# Mutating a minibinder against a Devosia PIN domain

A tryptophan on a helix, flanked by valines, a glutamate and an arginine, marks this site on a PIN domain-containing protein from unclassified Devosia. Every structure and binding verdict here comes from computation, not experiment.

Target: MLGVDTNVLVRFFVRDDEDQFSQAERLIGGAGSGTLFISPIVMVELNWVLRRVYRYSRQEVMDVLQGMTEFRQFQLGKREMITEALSLASASGVDFSDALIALLDREAGCTATVTFDVRALRLEQMLAVGEALN

Starting binder: MTEEEYNAILKDFFRRMKEIRDDFYRALAEVRATASDEEEKRRRVQAALDEYERAMEALFDEFDAQT

Structure prediction before any mutation:
């Protein structure tokens, strides 16, 4: 079983380098079911890179991340949590990585995740820094 | 900026991103090996996540400044 680095997924989905796209396509397309491991941290990184480096819209990123759950070749680490994070992000409009980090914090026993990000506060799991100090 | 210069910046960005992720996994492995109870484990996992987020935000800021 092979782990897939974020840059391989970026080349595959963005296709900004035809040679590396072709290599990524052969790797993924030729892989057996569940033989490519995708860690939850790689999912977070993919979200951030698409948003911050490639300036994808929120919907474009969500389409990619949802598509990640549909590849039979991929074994997603913490699949149930990733699916819940996608659902939360879709329903509330918060960023996927913020949703997943909040769920990881809850699994670790945190009562809330503290943030300065107003948009993340749409999640009930998030708390404003000012509110935490009260 | 030339395409060659941009590609070098991007290659360096992905190299540094992998280093930050490897540090995060190393921190998690150390927590699993050495934490004495569930509360210490939770606290140290949270600290590792906080550091990973800080380092990634710094990396994105540096990339933005270079491009």
């Amino acid at each position: 079983m092979l782990g897939v680095d974020t840059n391989v997924l970026v080349r595959f989905f963005v296709r900004d380098d035809e040679d590396q796209f072709s290599q990524a396509e052969r790797l993924i397309g030729g892989a057996g079911s569940g033989t490519l491991f995708i860690s939850p941290i790689v999912m977070v990184e993919l979200n951030w890179v698409l948003r911050r480096v490639y300036r994808y819209s929120r919907q474009e990123v969500m389409d990619v991340l949802q598509g990640m759950t549909e590849f039979r070749q991929f074994q997603l680490g913490k699949r149930e949590m990733i699916t819940e994070a996608l659902s939360l992000a879709s329903a509330s409009g918060v960023d996927f990585s913020d949703a997943l980090i909040a769920l990881l914090d809850r699994e670790a026993g945190c009562t809330a995740t503290v943030t300065f990000d107003v948009r993340a506060l749409r999640l009930e799991q998030m708390l404003a820094v000012g509110e935490a100090l009260n | 900026m030339t395409e060659e210069e941009y590609n070098a910046i991007l290659k360096d960005f992905f190299r540094r991103m992998k280093e930050i992720r490897d540090d995060f996994y190393r921190a998690l492995a150390e927590v699993r090996a050495t934490a004495s109870d569930e509360e210490e484990k939770r606290r140290r996992v949270q600290a590792a996540l906080d550091e990973y987020e800080r380092a990634m935000e710094a990396l994105f800021d540096e990339f933005d400044a270079q491009t």

The 67-residue binder lays two helices against the site, with helix 2 covering that tryptophan, Trp48. Each step mutates the binder's current lead, initially the starting design, and is judged against it.

## Step 1: Arg21 to Thr

Q: What happens when Arg21 in helix 1 becomes Thr?

A: The variant underperforms badly in silico. Arg21 forms salt bridges with target Asp5 and Glu45, hydrogen-bonds to Thr6 and rests against Ile41. A short, neutral threonine cannot make those bridges, which may be why no reliable complex emerges in this background. The starting design stays.

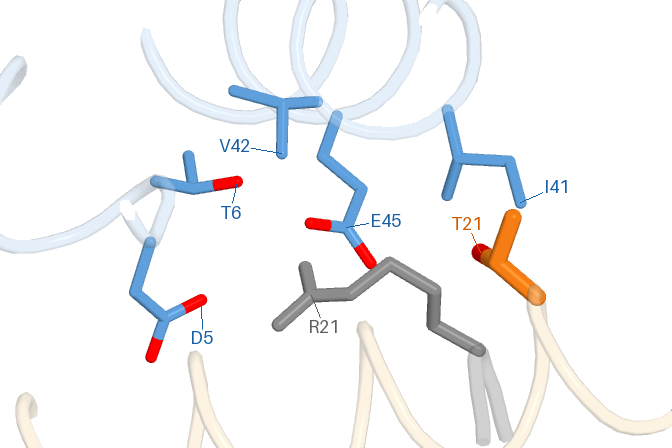
Arg21 to Thr near target Asp5, Thr6 and Glu45, with the old side chain gray, the new one orange and target residues blue. Throughout, dashed lines are the polar contacts of just the one model drawn; the text goes by what most predictions agree on, which may be fewer bonds.

## Step 2: Phe60 to Leu and Phe63 to Tyr

Q: How do Phe60 to Leu and Phe63 to Tyr fare together in helix 2?

A: The pair is predicted to be strongly deleterious and is dropped. Phe60 lies against target Trp48, Arg52 and Val53, and Phe63 against Val53. The variant cannot be placed with confidence, and either the smaller leucine or the added hydroxyl could be responsible.

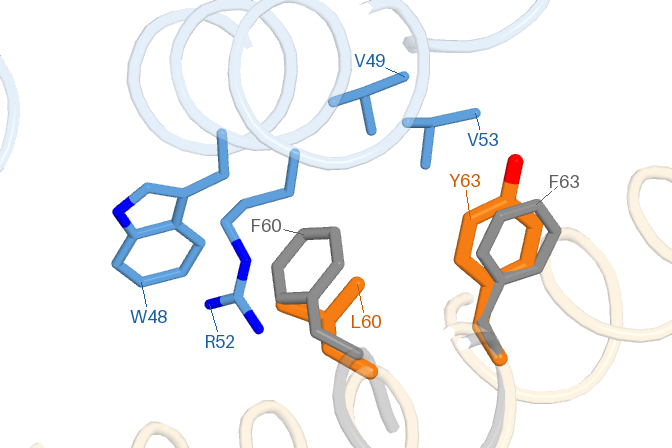
Phe60 to Leu and Phe63 to Tyr, overlaid on the earlier pose beside target Trp48, Arg52 and Val53.

## Step 3: Arg21 to Thr and Tyr52 to His

Q: What if Arg21 to Thr comes with Tyr52 to His in helix 2?

A: This design far outperforms the start in silico and becomes the current lead. Thr21 gives up arginine's salt bridges but hydrogen-bonds to target Glu45. His52 keeps tyrosine's contacts with Ile41, Trp48 and Glu45, and now also packs against Glu45. Binder Glu53 reaches target Trp48, though it nears the like-charged Asp98, while binder Met17 leaves Glu45.

Since Thr21 alone fares badly, the smaller histidine may let both helices settle around target Glu45. His52 is never tested without Thr21.

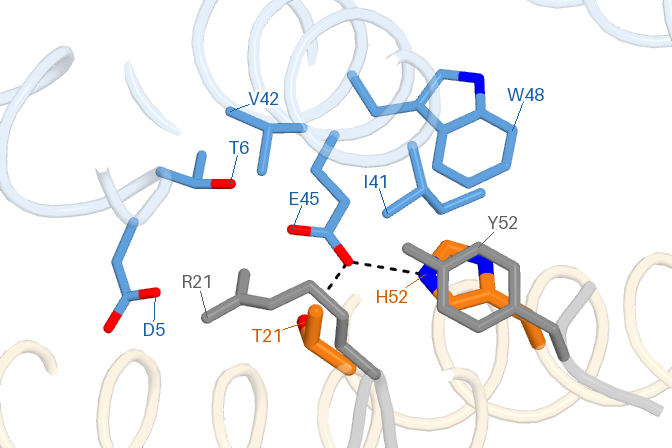
Arg21 to Thr and Tyr52 to His around target Ile41, Glu45 and Trp48.

## Step 4: Phe24 to Tyr

Q: What follows from Phe24 to Tyr in helix 1?

A: The mutation is predicted to be beneficial, and Tyr24 joins the current lead. Both rings lean on target Ile41, and the hydroxyl finds no new partner, so the contacts do not explain the gain.

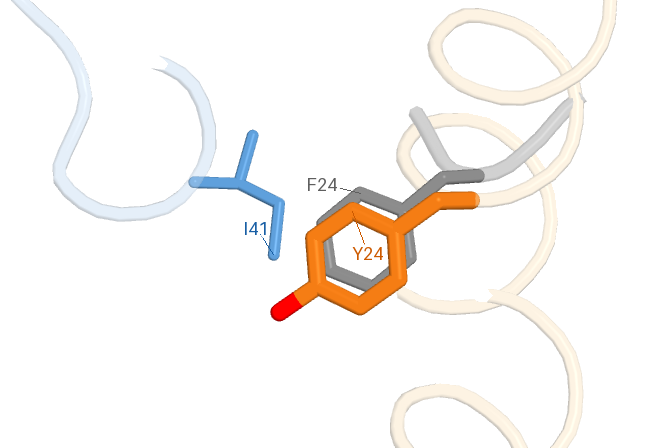
Phe24 to Tyr beside target Ile41.

## Step 5: Arg42 to Ser and Gln46 to Asn

Q: How does helix 2 take Arg42 to Ser with Gln46 to Asn?

A: Predicted binding is far worse, so neither is kept. Arg42 touches target Gly109, whereas Ser42 meets Ala108 and hydrogen-bonds to its backbone. Binder residue 46 only grazes the area around target Asp105 in either form. Elsewhere, binder Lys18 loses a salt bridge to target Asp5, a possible cost that cannot be assigned to either mutation.

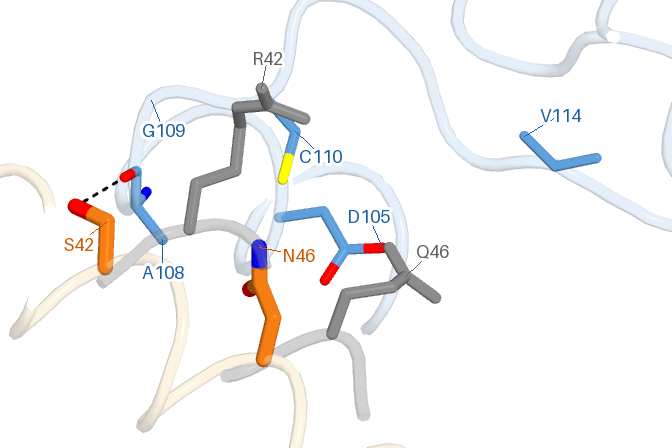
Arg42 to Ser and Gln46 to Asn near target Asp105, Ala108 and Gly109.

## Step 6: Met17 to Gln

Q: What does Met17 to Gln do in helix 1?

A: By the model, this variant is much less likely to bind. Met17 nestles against target Thr6 and Val49, but with glutamine no dependable pose appears. The side chains are similar in length, suggesting that a polar amide suits this spot poorly. Met17 stays.

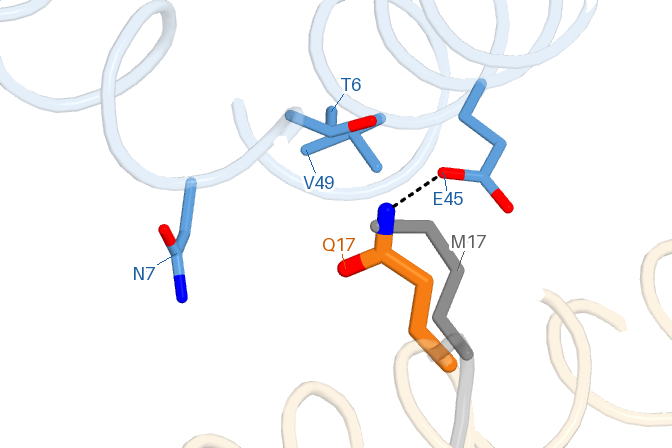
Met17 to Gln near target Thr6 and Val49.

## Step 7: His52 to Tyr and Phe63 to Ser

Q: What comes of pairing His52 to Tyr with Phe63 to Ser?

A: The combination heavily underperforms in silico and is discarded. His52 engages target Ile41, Glu45 and Trp48, and Phe63 covers Val53; the variant's placement is uncertain. It both recreates the Thr21 and Tyr52 pairing of step 1 and removes a hydrophobic ring, so either change could matter.

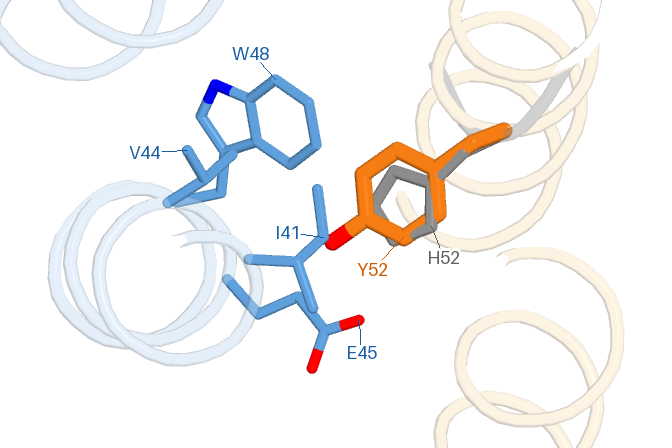
His52 to Tyr, overlaid on the earlier pose near target Ile41, Glu45 and Trp48.

## Step 8: Tyr25 to Val

Q: How does Tyr25 to Val in helix 1 compare?

A: It is predicted to bind far worse, so Tyr25 remains. Tyrosine hydrogen-bonds to target Ser39 while pressing on Ile41. Valine has neither the hydroxyl nor the reach, a plausible reason why the model finds no convincing arrangement.

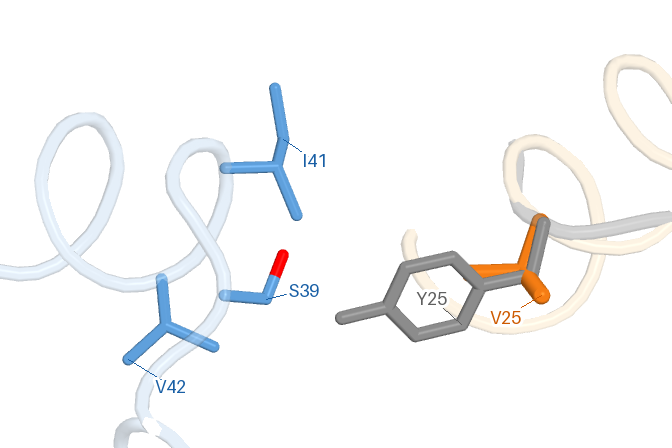
Tyr25 to Val, overlaid on the earlier pose by target Ser39 and Ile41.

## Step 9: Phe63 to Tyr

Q: What does Phe63 to Tyr do alone?

A: A strongly deleterious effect is predicted, and Phe63 is retained. Its ring sits on target Val53, and adding a hydroxyl leaves no trustworthy complex. A polar group may be unwelcome there, though this contact hardly explains so large a loss.

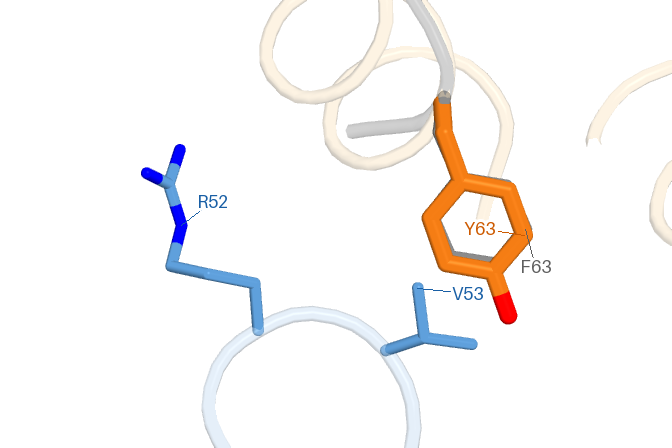
Phe63 to Tyr, overlaid on the earlier pose by target Arg52 and Val53.

## Step 10: Phe60 to Leu

Q: What does Phe60 to Leu do alone?

A: The design underperforms severely in silico and is set aside. In the current lead, Phe60 spans target Trp48, Val49, Arg52 and Val53. Leucine yields no reliable pose despite being hydrophobic, which suggests that the broad aromatic face matters.

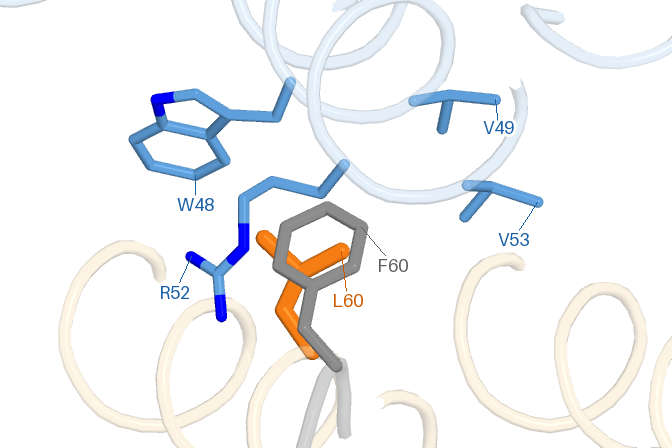
Phe60 to Leu among target Trp48, Val49, Arg52 and Val53.

## Step 11: Glu57 to Val

Q: What is the effect of Glu57 to Val in helix 2?

A: The variant is predicted to bind worse. Glu57 forms a salt bridge with target Arg52, while valine makes no lasting contact. The bridge from binder Lys18 to target Asp5 also goes, so lost charge pairing is a likely cause. Glu57 stays.

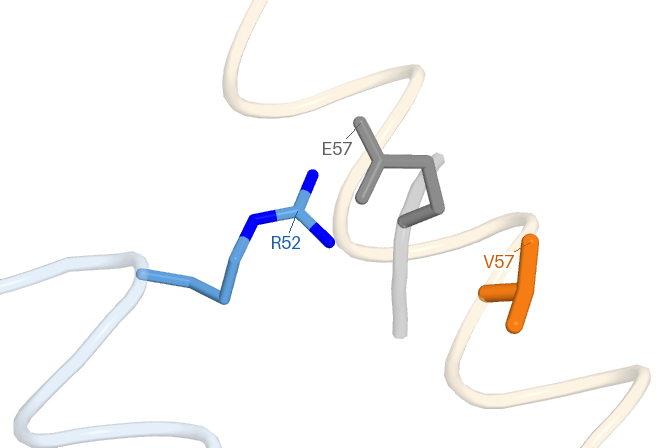
Glu57 to Val beside target Arg52.

## Step 12: Phe60 to Lys

Q: How does Phe60 to Lys fare?

A: Binding becomes much less likely, by the model, and the current lead stands. The ring that covers target Trp48, Val49 and Val53 gives way to a flexible, charged chain, and no credible pose results. Lysine probably fits this hydrophobic patch poorly and may also repel target Arg52.

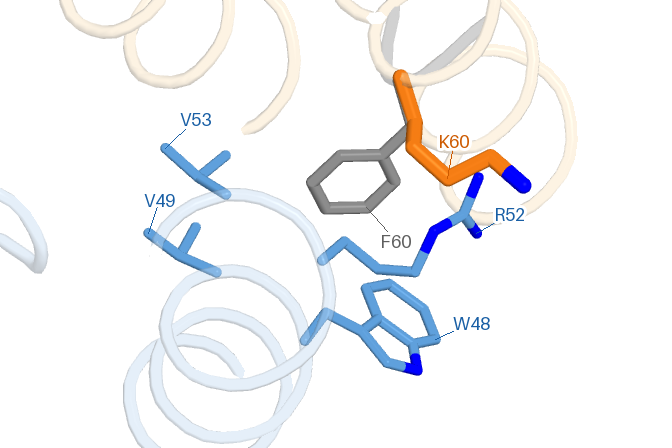
Phe60 to Lys, overlaid on the earlier pose near target Trp48 and Arg52.

## Step 13: Leu49 to Phe

Q: What happens with Leu49 to Phe in helix 2?

A: It is predicted to be highly deleterious and is not kept. Leucine touches target Leu104, and phenylalanine adds Ile41 and Ile101, but binder Lys18 loses its bridge to target Asp5. The bulkier ring may nudge the binder out of position, so extra contact need not mean a better fit.

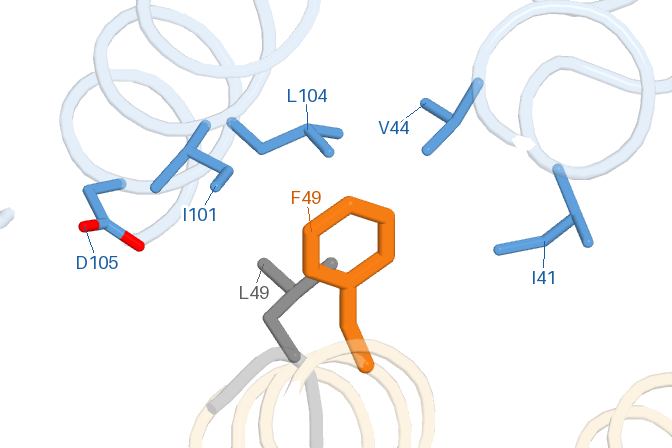
Leu49 to Phe near target Ile41, Ile101 and Leu104.

## Step 14: Phe13 to Met

Q: What does Phe13 to Met bring to helix 1?

A: Far worse binding is predicted, leaving Phe13 in place. Its ring covers target Val49 and Val53, and with methionine the complex is poorly defined. A flexible chain may be unable to replace that rigid, flat surface.

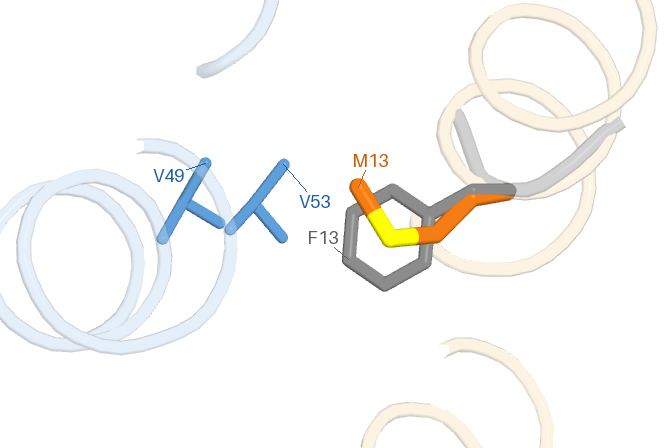
Phe13 to Met, overlaid on the earlier pose by target Val49 and Val53.

## Step 15: Lys11 to Glu

Q: How does the charge reversal Lys11 to Glu in helix 1 play out?

A: It outperforms the current lead in silico and is carried forward. Lys11 has no stable target partner, whereas Glu11 forms a salt bridge with target Arg11 and a hydrogen bond with Gln20. These apparently outweigh the lost contact between binder Phe14 and target Val49.

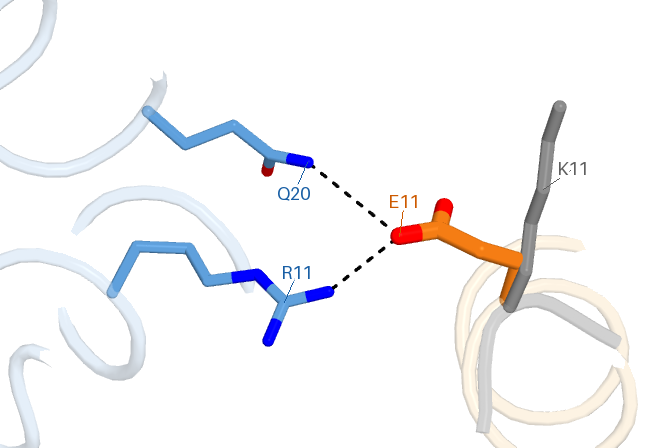
Lys11 to Glu near target Arg11 and Gln20.

## Step 16: Glu57 to Lys

Q: How does the charge reversal Glu57 to Lys in helix 2 play out?

A: The model rates it less likely to bind, so Glu57 remains. Like valine, lysine forfeits the salt bridge to target Arg52, the probable shared cause. Binder Asp61 also loses Arg52, and binder Glu11 and Gln46 lose target Gln20 and Asp105 respectively, although binder Tyr25 gains packing against target Ser39.

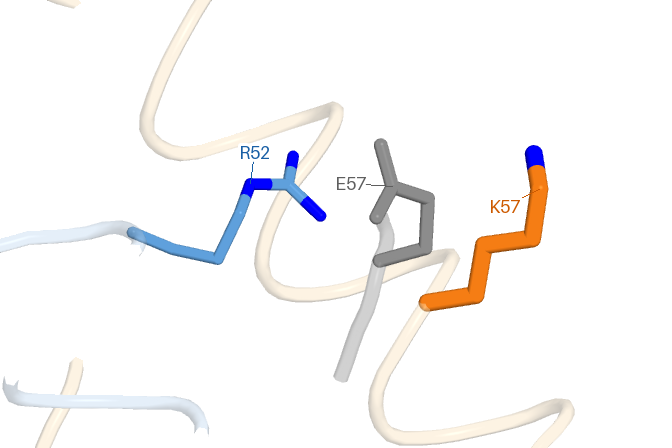
Glu57 to Lys beside target Arg52.

## Step 17: Arg42 to Phe

Q: What results from Arg42 to Phe?

A: The mutation is predicted to be neutral, and the current lead keeps Arg42. Both side chains rest on target Ala108 and Gly109, suggesting that the positive charge matters little here.

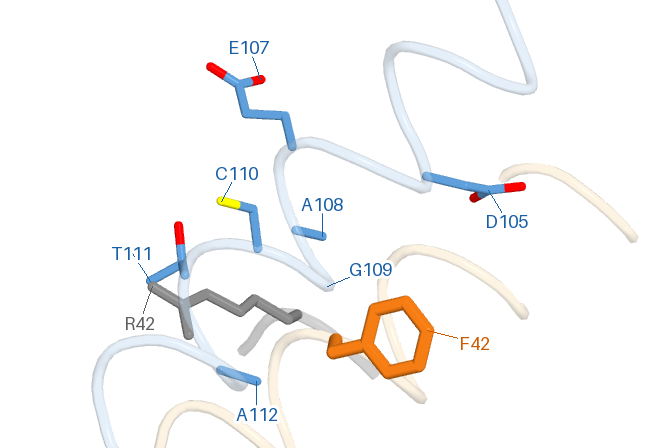
Arg42 to Phe near target Ala108 and Gly109.

## Step 18: Leu49 to Glu

Q: What is the effect of Leu49 to Glu?

A: The variant underperforms by a wide margin in silico and is dropped. Hydrophobic contact with target Leu104 is replaced by a carboxylate close to target Asp105, which probably repels it. Binder Gln46 also parts from Asp105, and binder Glu11 from target Gln20. Binder Glu53 no longer sits near target Asp98, but any relief appears insufficient.

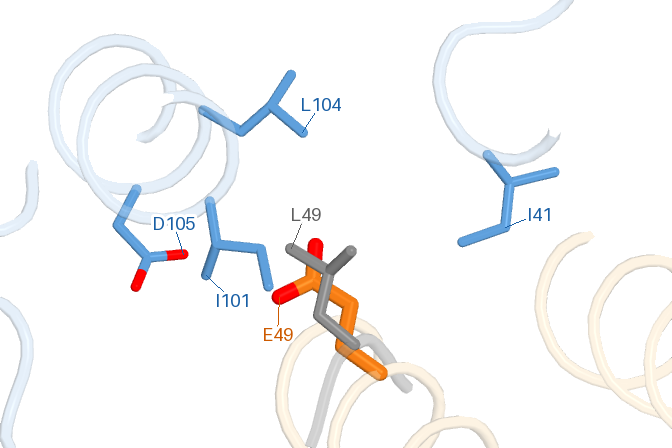
Leu49 to Glu near target Leu104 and Asp105.

## The resulting design

The best design comes from step 15 and is predicted to bind far better than the start. It carries Lys11 to Glu, Arg21 to Thr, Phe24 to Tyr and Tyr52 to His, and its interface is modelled with confidence.

Final binder: MTEEEYNAILEDFFRRMKEITDDYYRALAEVRATASDEEEKRRRVQAALDEHERAMEALFDEFDAQT

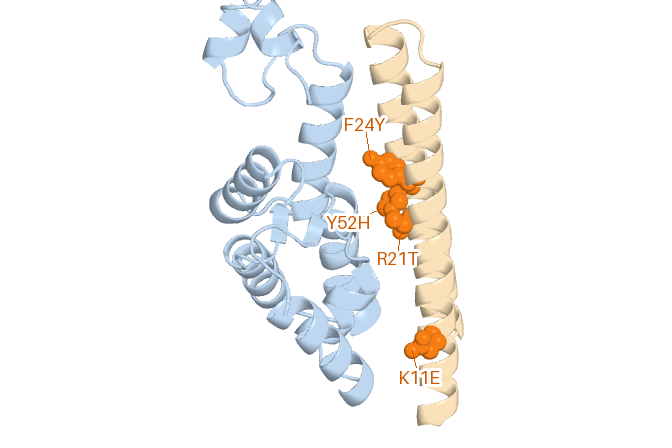
The final complex, with the target pale blue, the binder pale orange and side chains that differ from the start as orange spheres.

## What this target wants

The predictions favor a hydrophobic center, with binder Phe13, Met17, Phe60 and Phe63 covering the target helix that bears Trp48, Val49 and Val53. Beside it, they favor binder Thr21 and His52 together, both hydrogen-bonded to target Glu45. Tyrosines at binder positions 24 and 25 suit target Ile41, with Tyr25 also reaching Ser39, and a leucine at 49 suits target Leu104.

Around the rim, the model prefers complementary charges: binder Glu11 facing target Arg11, and binder Glu57 facing target Arg52. Binder Lys18, Asp61 and Asp64 also form salt bridges but are never mutated, while position 42 accepts either arginine or phenylalanine.

The predictions argue against replacing the binder's central phenylalanines, even conservatively, and against an amide at 17, a valine at 25, extra bulk or an acid at 49, removing the acid at 57, or pairing Thr21 with Tyr52.